The binder covers an exposed strand edge and the neighbouring helix surfaces of its target, the universal stress protein UspA from Haloarculaceae.

Target sequence: MTRALVVVEPEQQVLELLDVATDFARGSGSELLLFHVTDTFDSGAVRDKMRELTGVDHNYRAGIEGAESFATYLGEALLPEDVRFSVEGAFGNSADRIVAATEEFDCDHVFLTGRQRTPTGKAVFGDTTQDVILSVDVPVTLVMG

Starting design, a 63-residue minibinder: EKYVYINDKKIKLDDVKKIISSSGNYPDIIKIYLELAYEKYDYVTFYKNKDGKLEAEFYKKEQ

Folding the sequences together gives this model.
């Protein structure tokens, strides 16, 4: 079974990310591993954002369990029935955990969101994206939203 | 003539593709790829080619 790591966030761009990852999964036969890394998990903000995105209220637990619950709900709410997925959550530095998960779970591809333009019109890209691209040995797809 | 602004420098779009296709400073190249993708494309895939060099493929959604 080939597997693609899909790094999910409680942001609007996750919708497009999942569409792109779904197309990849259908074309390749891969399972999607929905992965969320947190250094703090604000369950109220995630709940509000997910309600806006999906129309359904869901209570999220704190910490790593909250990250796993978020990824689980996201997959159940947004992925089509024919796409297989699993979930993992992690606590810590996003780039470190993404690189580690890619190796640990034998992923053949990584999917990330790109950051949106600030109100001043400049694109903002964090060091996480650059570190992941440089550190993993598999293709990395960034979805701009 | 189409241009993008990268690190406050105005760069011709055709020149960006040439800079990206050559080997060089990967962190700077990645930043250039990300700015181009943000301005002109819907998603970008980074991968290492058979020689171990970083490359990018750019995609637009169909209408």
């Amino acid at each position: 079974m080939t597997r693609a790591l899909v790094v999910v966030e409680p942001e609007q761009q996750v919708l497009e990310l999942l569409d792109v990852a779904t197309d990849f999964a259908r074309g390749s036969g891969s399972e999607l591993l929905l992965f969320h890394v947190t250094d703090t998990f604000d369950s109220g903000a995630v709940r509000d954002k997910m309600r806006e995105l999906t129309g359904v209220d869901h209570n999220y637990r704190a910490g790593i369990e909250g990250a796993e619950s978020f990824a689980t709900y996201l997959g159940e709410a947004l992925l089509p029935e024919d796409v297989r997925f699993s979930v993992e959550g992690a606590f810590g530095n996003s780039a470190d955990r993404i690189v580690a998960a890619t190796e640990e779970f034998d992923c053949d591809h990584v999917f990330l969101t790109g950051r949106q333009r600030t109100p001043t019109g400049k694109a903002v890209f964090g060091d996480t994206t650059q570190d992941v691209i440089l550190s993993v040995d598999v293709p990395v797809t960034l979805v701009m939203g | 003539e189409k241009y993008v602004y990268i690190n406050d420098k105005k760069i011709k779009l055709d020149d960006v593709k040439k800079i990206i296709s050559s080997s060089g400073n990967y962190p700077d190249i990645i930043k250039i790829y990300l700015e181009l993708a943000y301005e002109k494309y819907d998603y970008v895939t980074f991968y290492k080619n058979k020689d171990g060099k970083l490359e990018a493929e750019f995609y637009k959604k169909e209408q």

All structures and binding outcomes here are computed, and none has been checked by experiment. Each mutant is built on the best design so far, called the reference. Mutated positions always belong to the binder.

## Mutant 1

Problem: The mutations are K to N at position 31, Y to W at 43 and Y to D at 47. K31 grazes target Q130, Y43 covers target V20, T141 and V143, and Y47 meets target P139. Is this a stronger or weaker candidate?

Solution: Neither; its predicted binding is equivalent. N31 hydrogen-bonds to target Q130, while W43 and D47 keep the old partners, which may explain the tie.

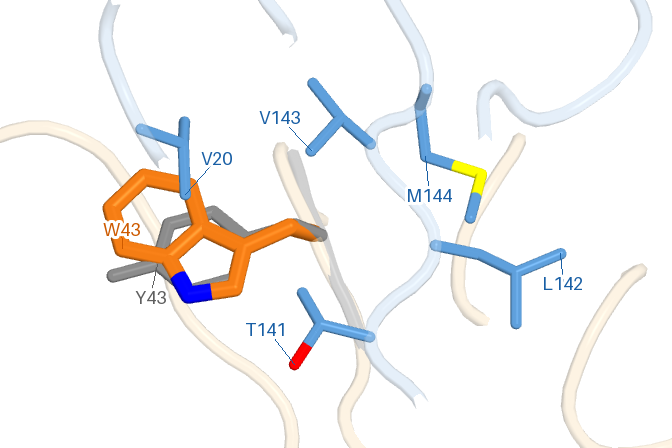
Y to W at 43 near target V20, T141 and V143, with the old side chain gray, the new orange and target residues blue. In every panel, a dashed line is a polar contact in that particular model; only those that persist from model to model count as bonds in the text.

## Mutant 2

Problem: Can I order P to Y at position 27 with K to E at 61 without losing binding? P27 brushes target Q130 and L134; K61 forms a salt bridge with target E16.

Solution: Yes, predicted binding holds steady. Y27 packs against both partners and hydrogen-bonds to target D131, but E61 loses the bridge and approaches the target's negative D23. Gain and loss may cancel.

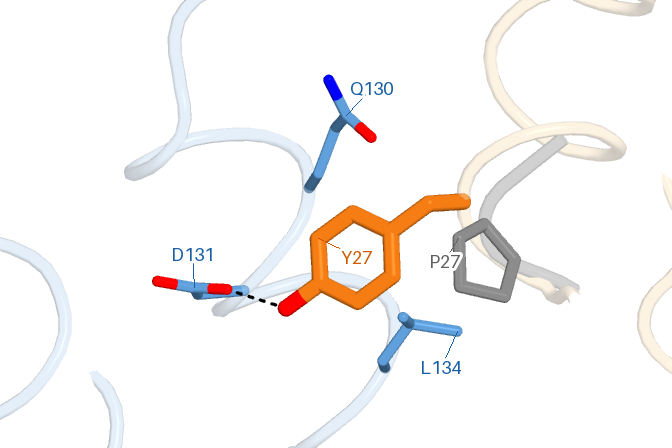
P to Y at 27, with target Q130, D131 and L134.

## Mutant 3

Problem: Do L to V at position 34, E to W at 35 and T to H at 45 weaken or strengthen association? L34 contacts target F125 and T129, E35 has no steady partner, and T45 hydrogen-bonds to target T141.

Solution: They greatly weaken it in the prediction. No reliable bound arrangement emerges, so contacts cannot identify the cause.

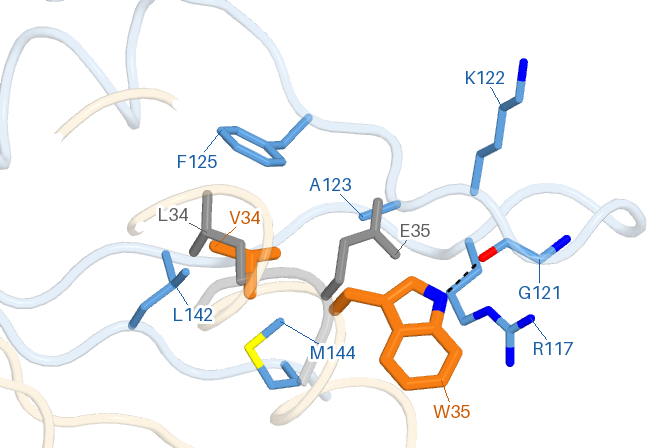
L to V at 34 and E to W at 35, with target F125 and L142.

## Mutant 4

Problem: Take K to L at position 12, Y to K at 38 and F to L at 46. K12 has no steady partner, Y38 touches target R117, A123, F125 and M144, and F46 rests against target I133 and L142. Does this bind less well than the reference?

Solution: No, about as well, as modelled. K38 only skims the target, while L46 keeps target I133 and a backbone hydrogen bond to target V140. Neither aromatic ring seems essential.

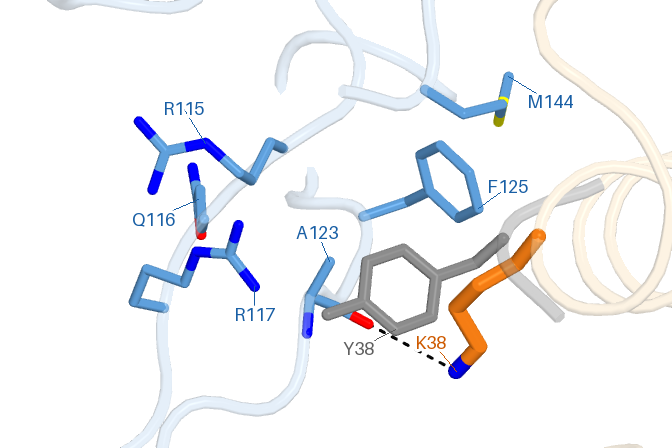
Y to K at 38, with target R117, A123, F125 and M144.

## Mutant 5

Problem: Do Y to F at position 26, P to S at 27 and Y to I at 43 make a stronger or weaker candidate? Y26 meets target L134, P27 brushes target Q130 and L134, and Y43 covers target V20, T141 and V143.

Solution: Neither, the prediction suggests. F26 keeps its partner, S27 hydrogen-bonds to target Q130, and I43 retains only target V20. The new bond may offset lost packing.

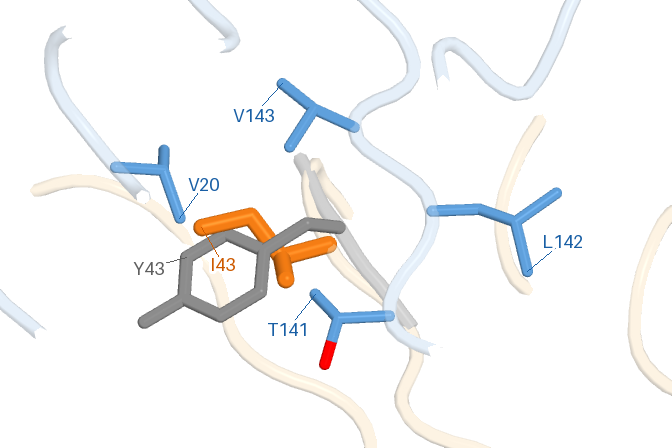
Y to I at 43, with target V20, T141 and V143.

## Mutant 6

Problem: Can I safely order L to G at position 34 with F to D at 46? L34 touches target F125 and T129; F46 touches target I133 and L142.

Solution: No, predicted binding drops sharply, and the binder cannot be placed with confidence. Removing one nonpolar side chain and putting a charge in place of another probably undermines the hydrophobic interface.

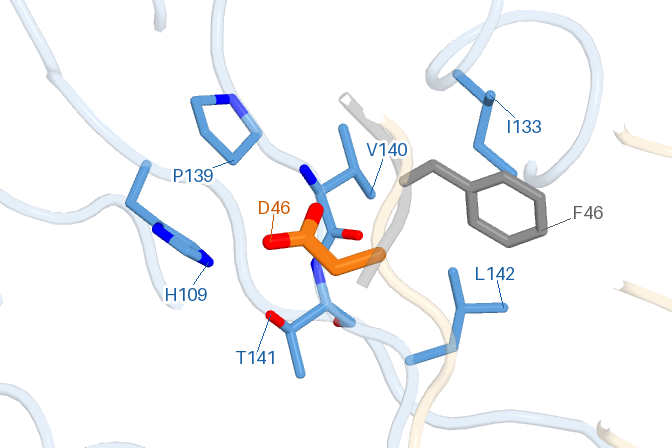
F to D at 46, overlaid on the reference pose, with target I133, V140 and L142.

## Mutant 7

Problem: Y26 lies against target L134, and Y47 against target P139. Do Y to V at position 26 and Y to E at 47 weaken or strengthen association?

Solution: They are predicted to do neither. V26 hardly reaches its partner and E47 keeps its contact, suggesting that neither site needs tyrosine.

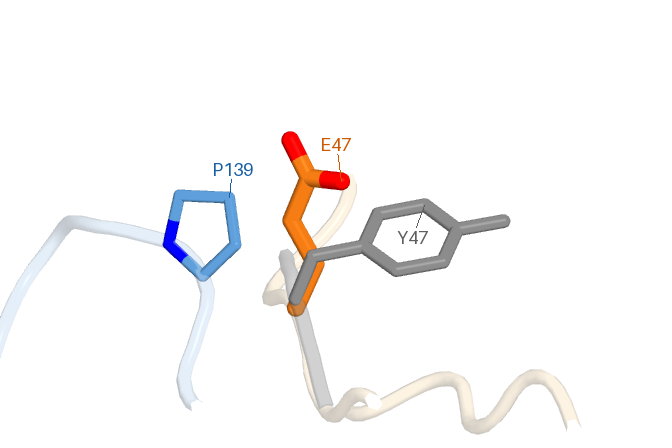
Y to E at 47, with target P139.

## Mutant 8

Problem: With E to P at position 39 and L to F at 54, does the mutant bind less well? E39 forms a salt bridge with target R117; L54 touches target I133.

Solution: Yes, less well, as computed. F54 reaches target I133 and L134, but P39 has no partner. Mutants 2 and 4 lose the same bridge without penalty, so proline disturbing the helix or crowding by F54 is a likelier cause.

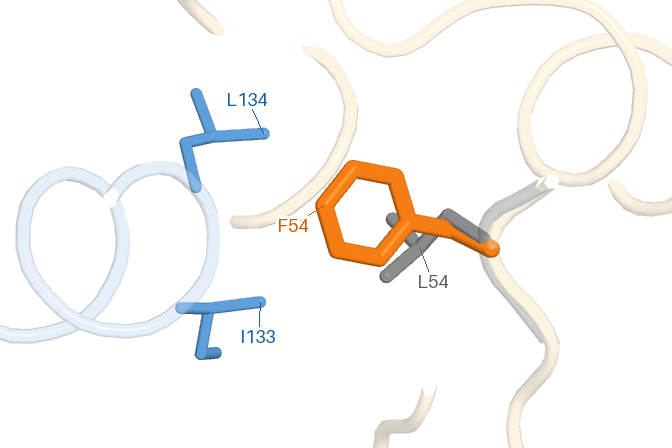
L to F at 54, with target I133 and L134.

## Mutant 9

Problem: Do Y to L at position 26 and F to I at 46 make a stronger or weaker candidate? Y26 contacts target L134; F46 contacts target I133 and L142.

Solution: Stronger, by prediction, and it becomes the reference. L26 keeps target L134, I46 keeps target I133 and the backbone bond to target V140, and binder E35 gains target F125. Isoleucine favors strands and may suit position 46, though neither mutation is tested alone.

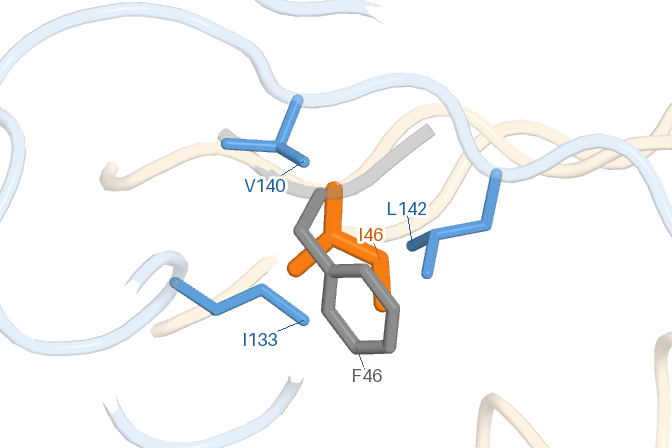
F to I at 46, with target I133, V140 and L142.

## Mutant 10

Problem: Can I order K to R at position 31, I to A at 32 and L to I at 34 without losing binding? In this reference, K31 and I32 lack steady partners, while L34 touches target F125 and L142.

Solution: Yes, binding is expected to improve, and all three mutations carry forward. R31 and A32 make no lasting contact, and I34 retains only target L142. The contacts do not explain the gain.

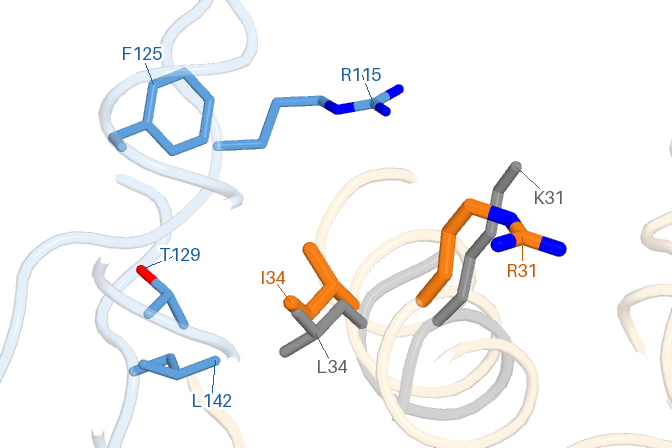
L to I at 34 and K to R at 31, with target F125, T129 and L142.

## Mutant 11

Problem: Do V to N at position 44 and I to W at 46 weaken or strengthen association? These strand residues pack against target L142 and I133, respectively.

Solution: They weaken the modelled association greatly. Both keep their packing partners and backbone bonds, and W46 adds target L142. A polar amide in nonpolar surroundings, or an oversized ring, may be responsible.

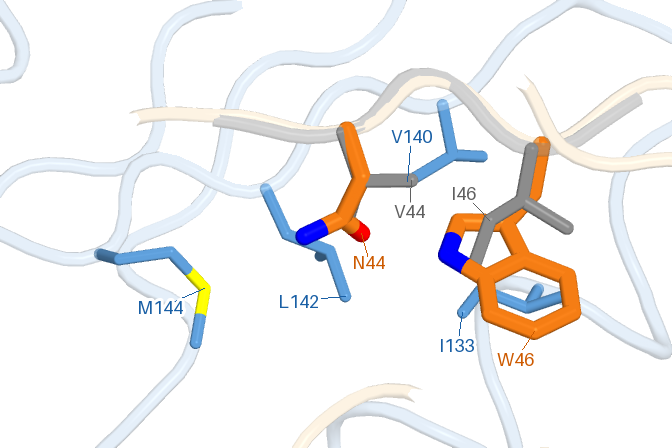
I to W at 46 and V to N at 44, with target I133, V140 and L142.

## Mutant 12

Problem: Consider I to M at position 30, I to V at 46 and K to I at 48. I30 touches target I133 and L134, I46 touches target I133, and K48 forms a salt bridge with target D137. Does this bind less well?

Solution: Yes, far less well in the prediction. M30 trades target L134 for Q130, V46 keeps its contacts, and I48 loses the bridge. Lost charge pairing and looser packing could both contribute.

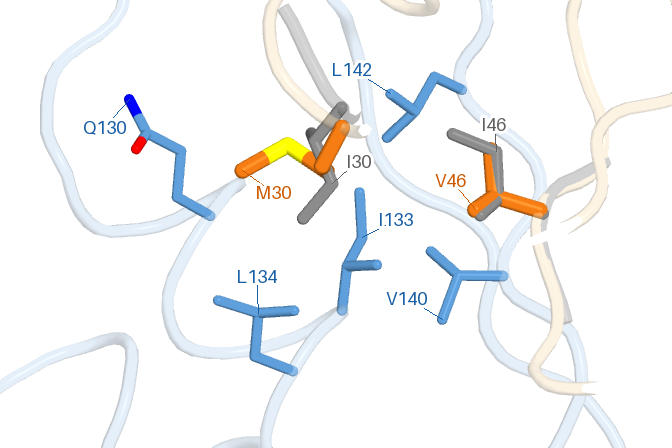
I to V at 46 and I to M at 30, with target Q130, I133 and L134.

## Mutant 13

Problem: E35 now forms a salt bridge with target R115, and A37 sits against target M144. Do E to P at position 35 and A to D at 37 make a stronger or weaker candidate?

Solution: Much weaker, as modelled, with no dependable placement. Proline may break the helix, and aspartate probably fits poorly against methionine.

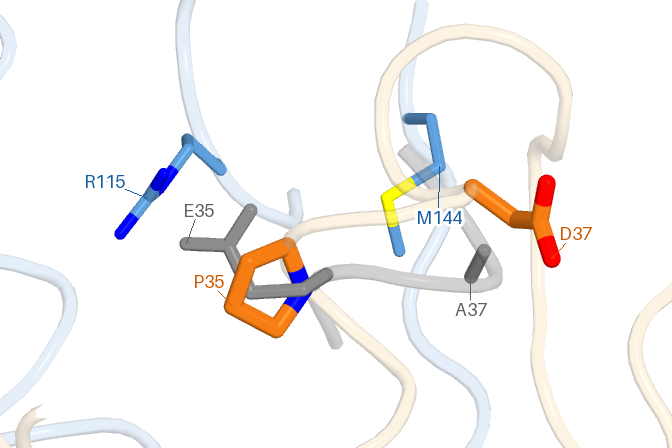
E to P at 35 and A to D at 37, overlaid on the reference pose, with target R115 and M144.

## Mutant 14

Problem: Can I safely order N to G at position 7, R to K at 31 and E to K at 35? N7 and R31 lack steady partners; E35 pairs with target R115.

Solution: Yes, predicted binding improves, making this the reference. The restored K31 grazes target Q130, while G7 and K35 have no regular partner. The bridge appears dispensable, but the contacts leave the improvement unexplained.

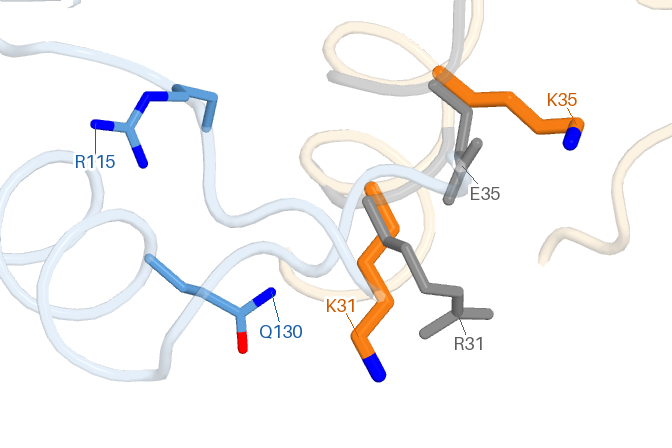
R to K at 31 and E to K at 35, with target R115 and Q130.

## Mutant 15

Problem: Do L to Y at position 26, A to R at 37 and Y to R at 47 weaken or strengthen association? The old residues touch target L134, M144 and P139, respectively.

Solution: They severely weaken the computed association. Y26 and R47 keep their partners, but the binder shifts: R37 leaves target M144 to graze target Q116 and T118, and binder I30 loses its packing. Arginine probably cannot fit where alanine sits.

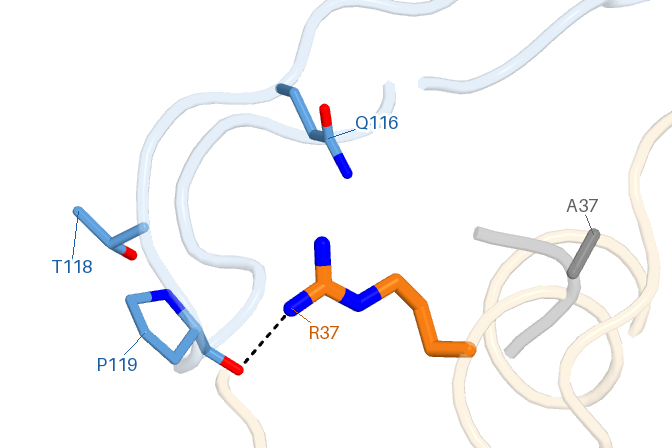
A to R at 37, with the old binder overlaid on the new pose near target Q116, T118 and P119.

## Mutant 16

Problem: Take Y to L at position 43, T to H at 45 and Y to L at 47. Y43 covers target V20, T141 and V143, T45 hydrogen-bonds to target T141, and Y47 meets target P139. Does this bind less well?

Solution: Yes, predicted binding is far poorer. L43 loses target V143, H45 still bonds to target T141, and L47 adds target V138. Positions 43 and 47 tolerate other changes, so suspicion falls on histidine, also present in mutant 3 but never tested alone.

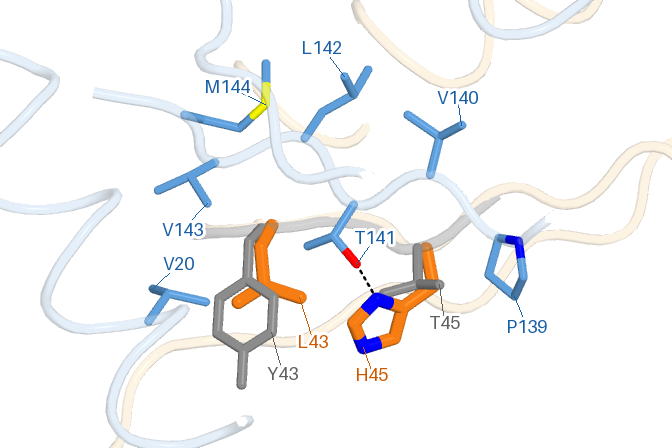
Y to L at 43 and T to H at 45, with target V20, T141 and V143.

## What the target wants

The best design is mutant 14, predicted to bind far better than the start. It carries the new residues G7, L26, A32, I34, K35 and I46.

Final sequence: EKYVYIGDKKIKLDDVKKIISSSGNLPDIIKAYIKLAYEKYDYVTIYKNKDGKLEAEFYKKEQ

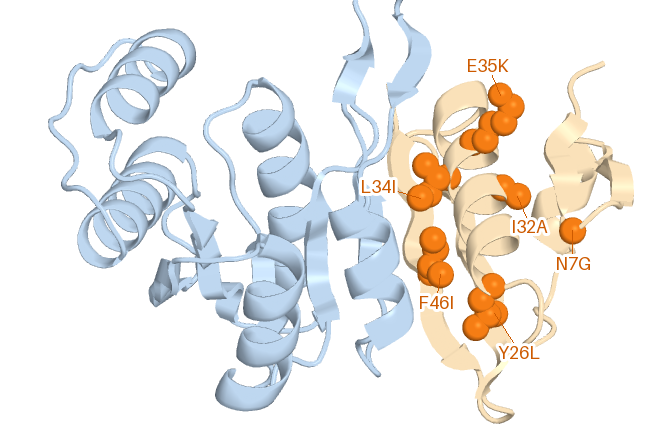
The final complex, with the target pale blue, the binder pale orange and side chains that differ from the start as orange spheres.

The predictions favor a binder strand whose positions 42, 44 and 46 make backbone hydrogen bonds to target M144, L142 and V140. The preferred side chains there are the branched V44, T45 and I46. Alongside, the binder's helix supplies nonpolar L26 and I30 near target L134, I34 against target F125 and L142, and small A37 against target M144. At the edges, binder K48 pairs with target D137, and binder K61 with target E16 and D19.

Binder positions 26, 27, 38, 43 and 47 appear to accept some variety. Although the evidence comes from combined mutations, the predictions favor avoiding proline at 35 or 39, charge at 37, glycine or valine at 34, asparagine at 44, histidine at 45, and a charged, very bulky or undersized side chain at 46.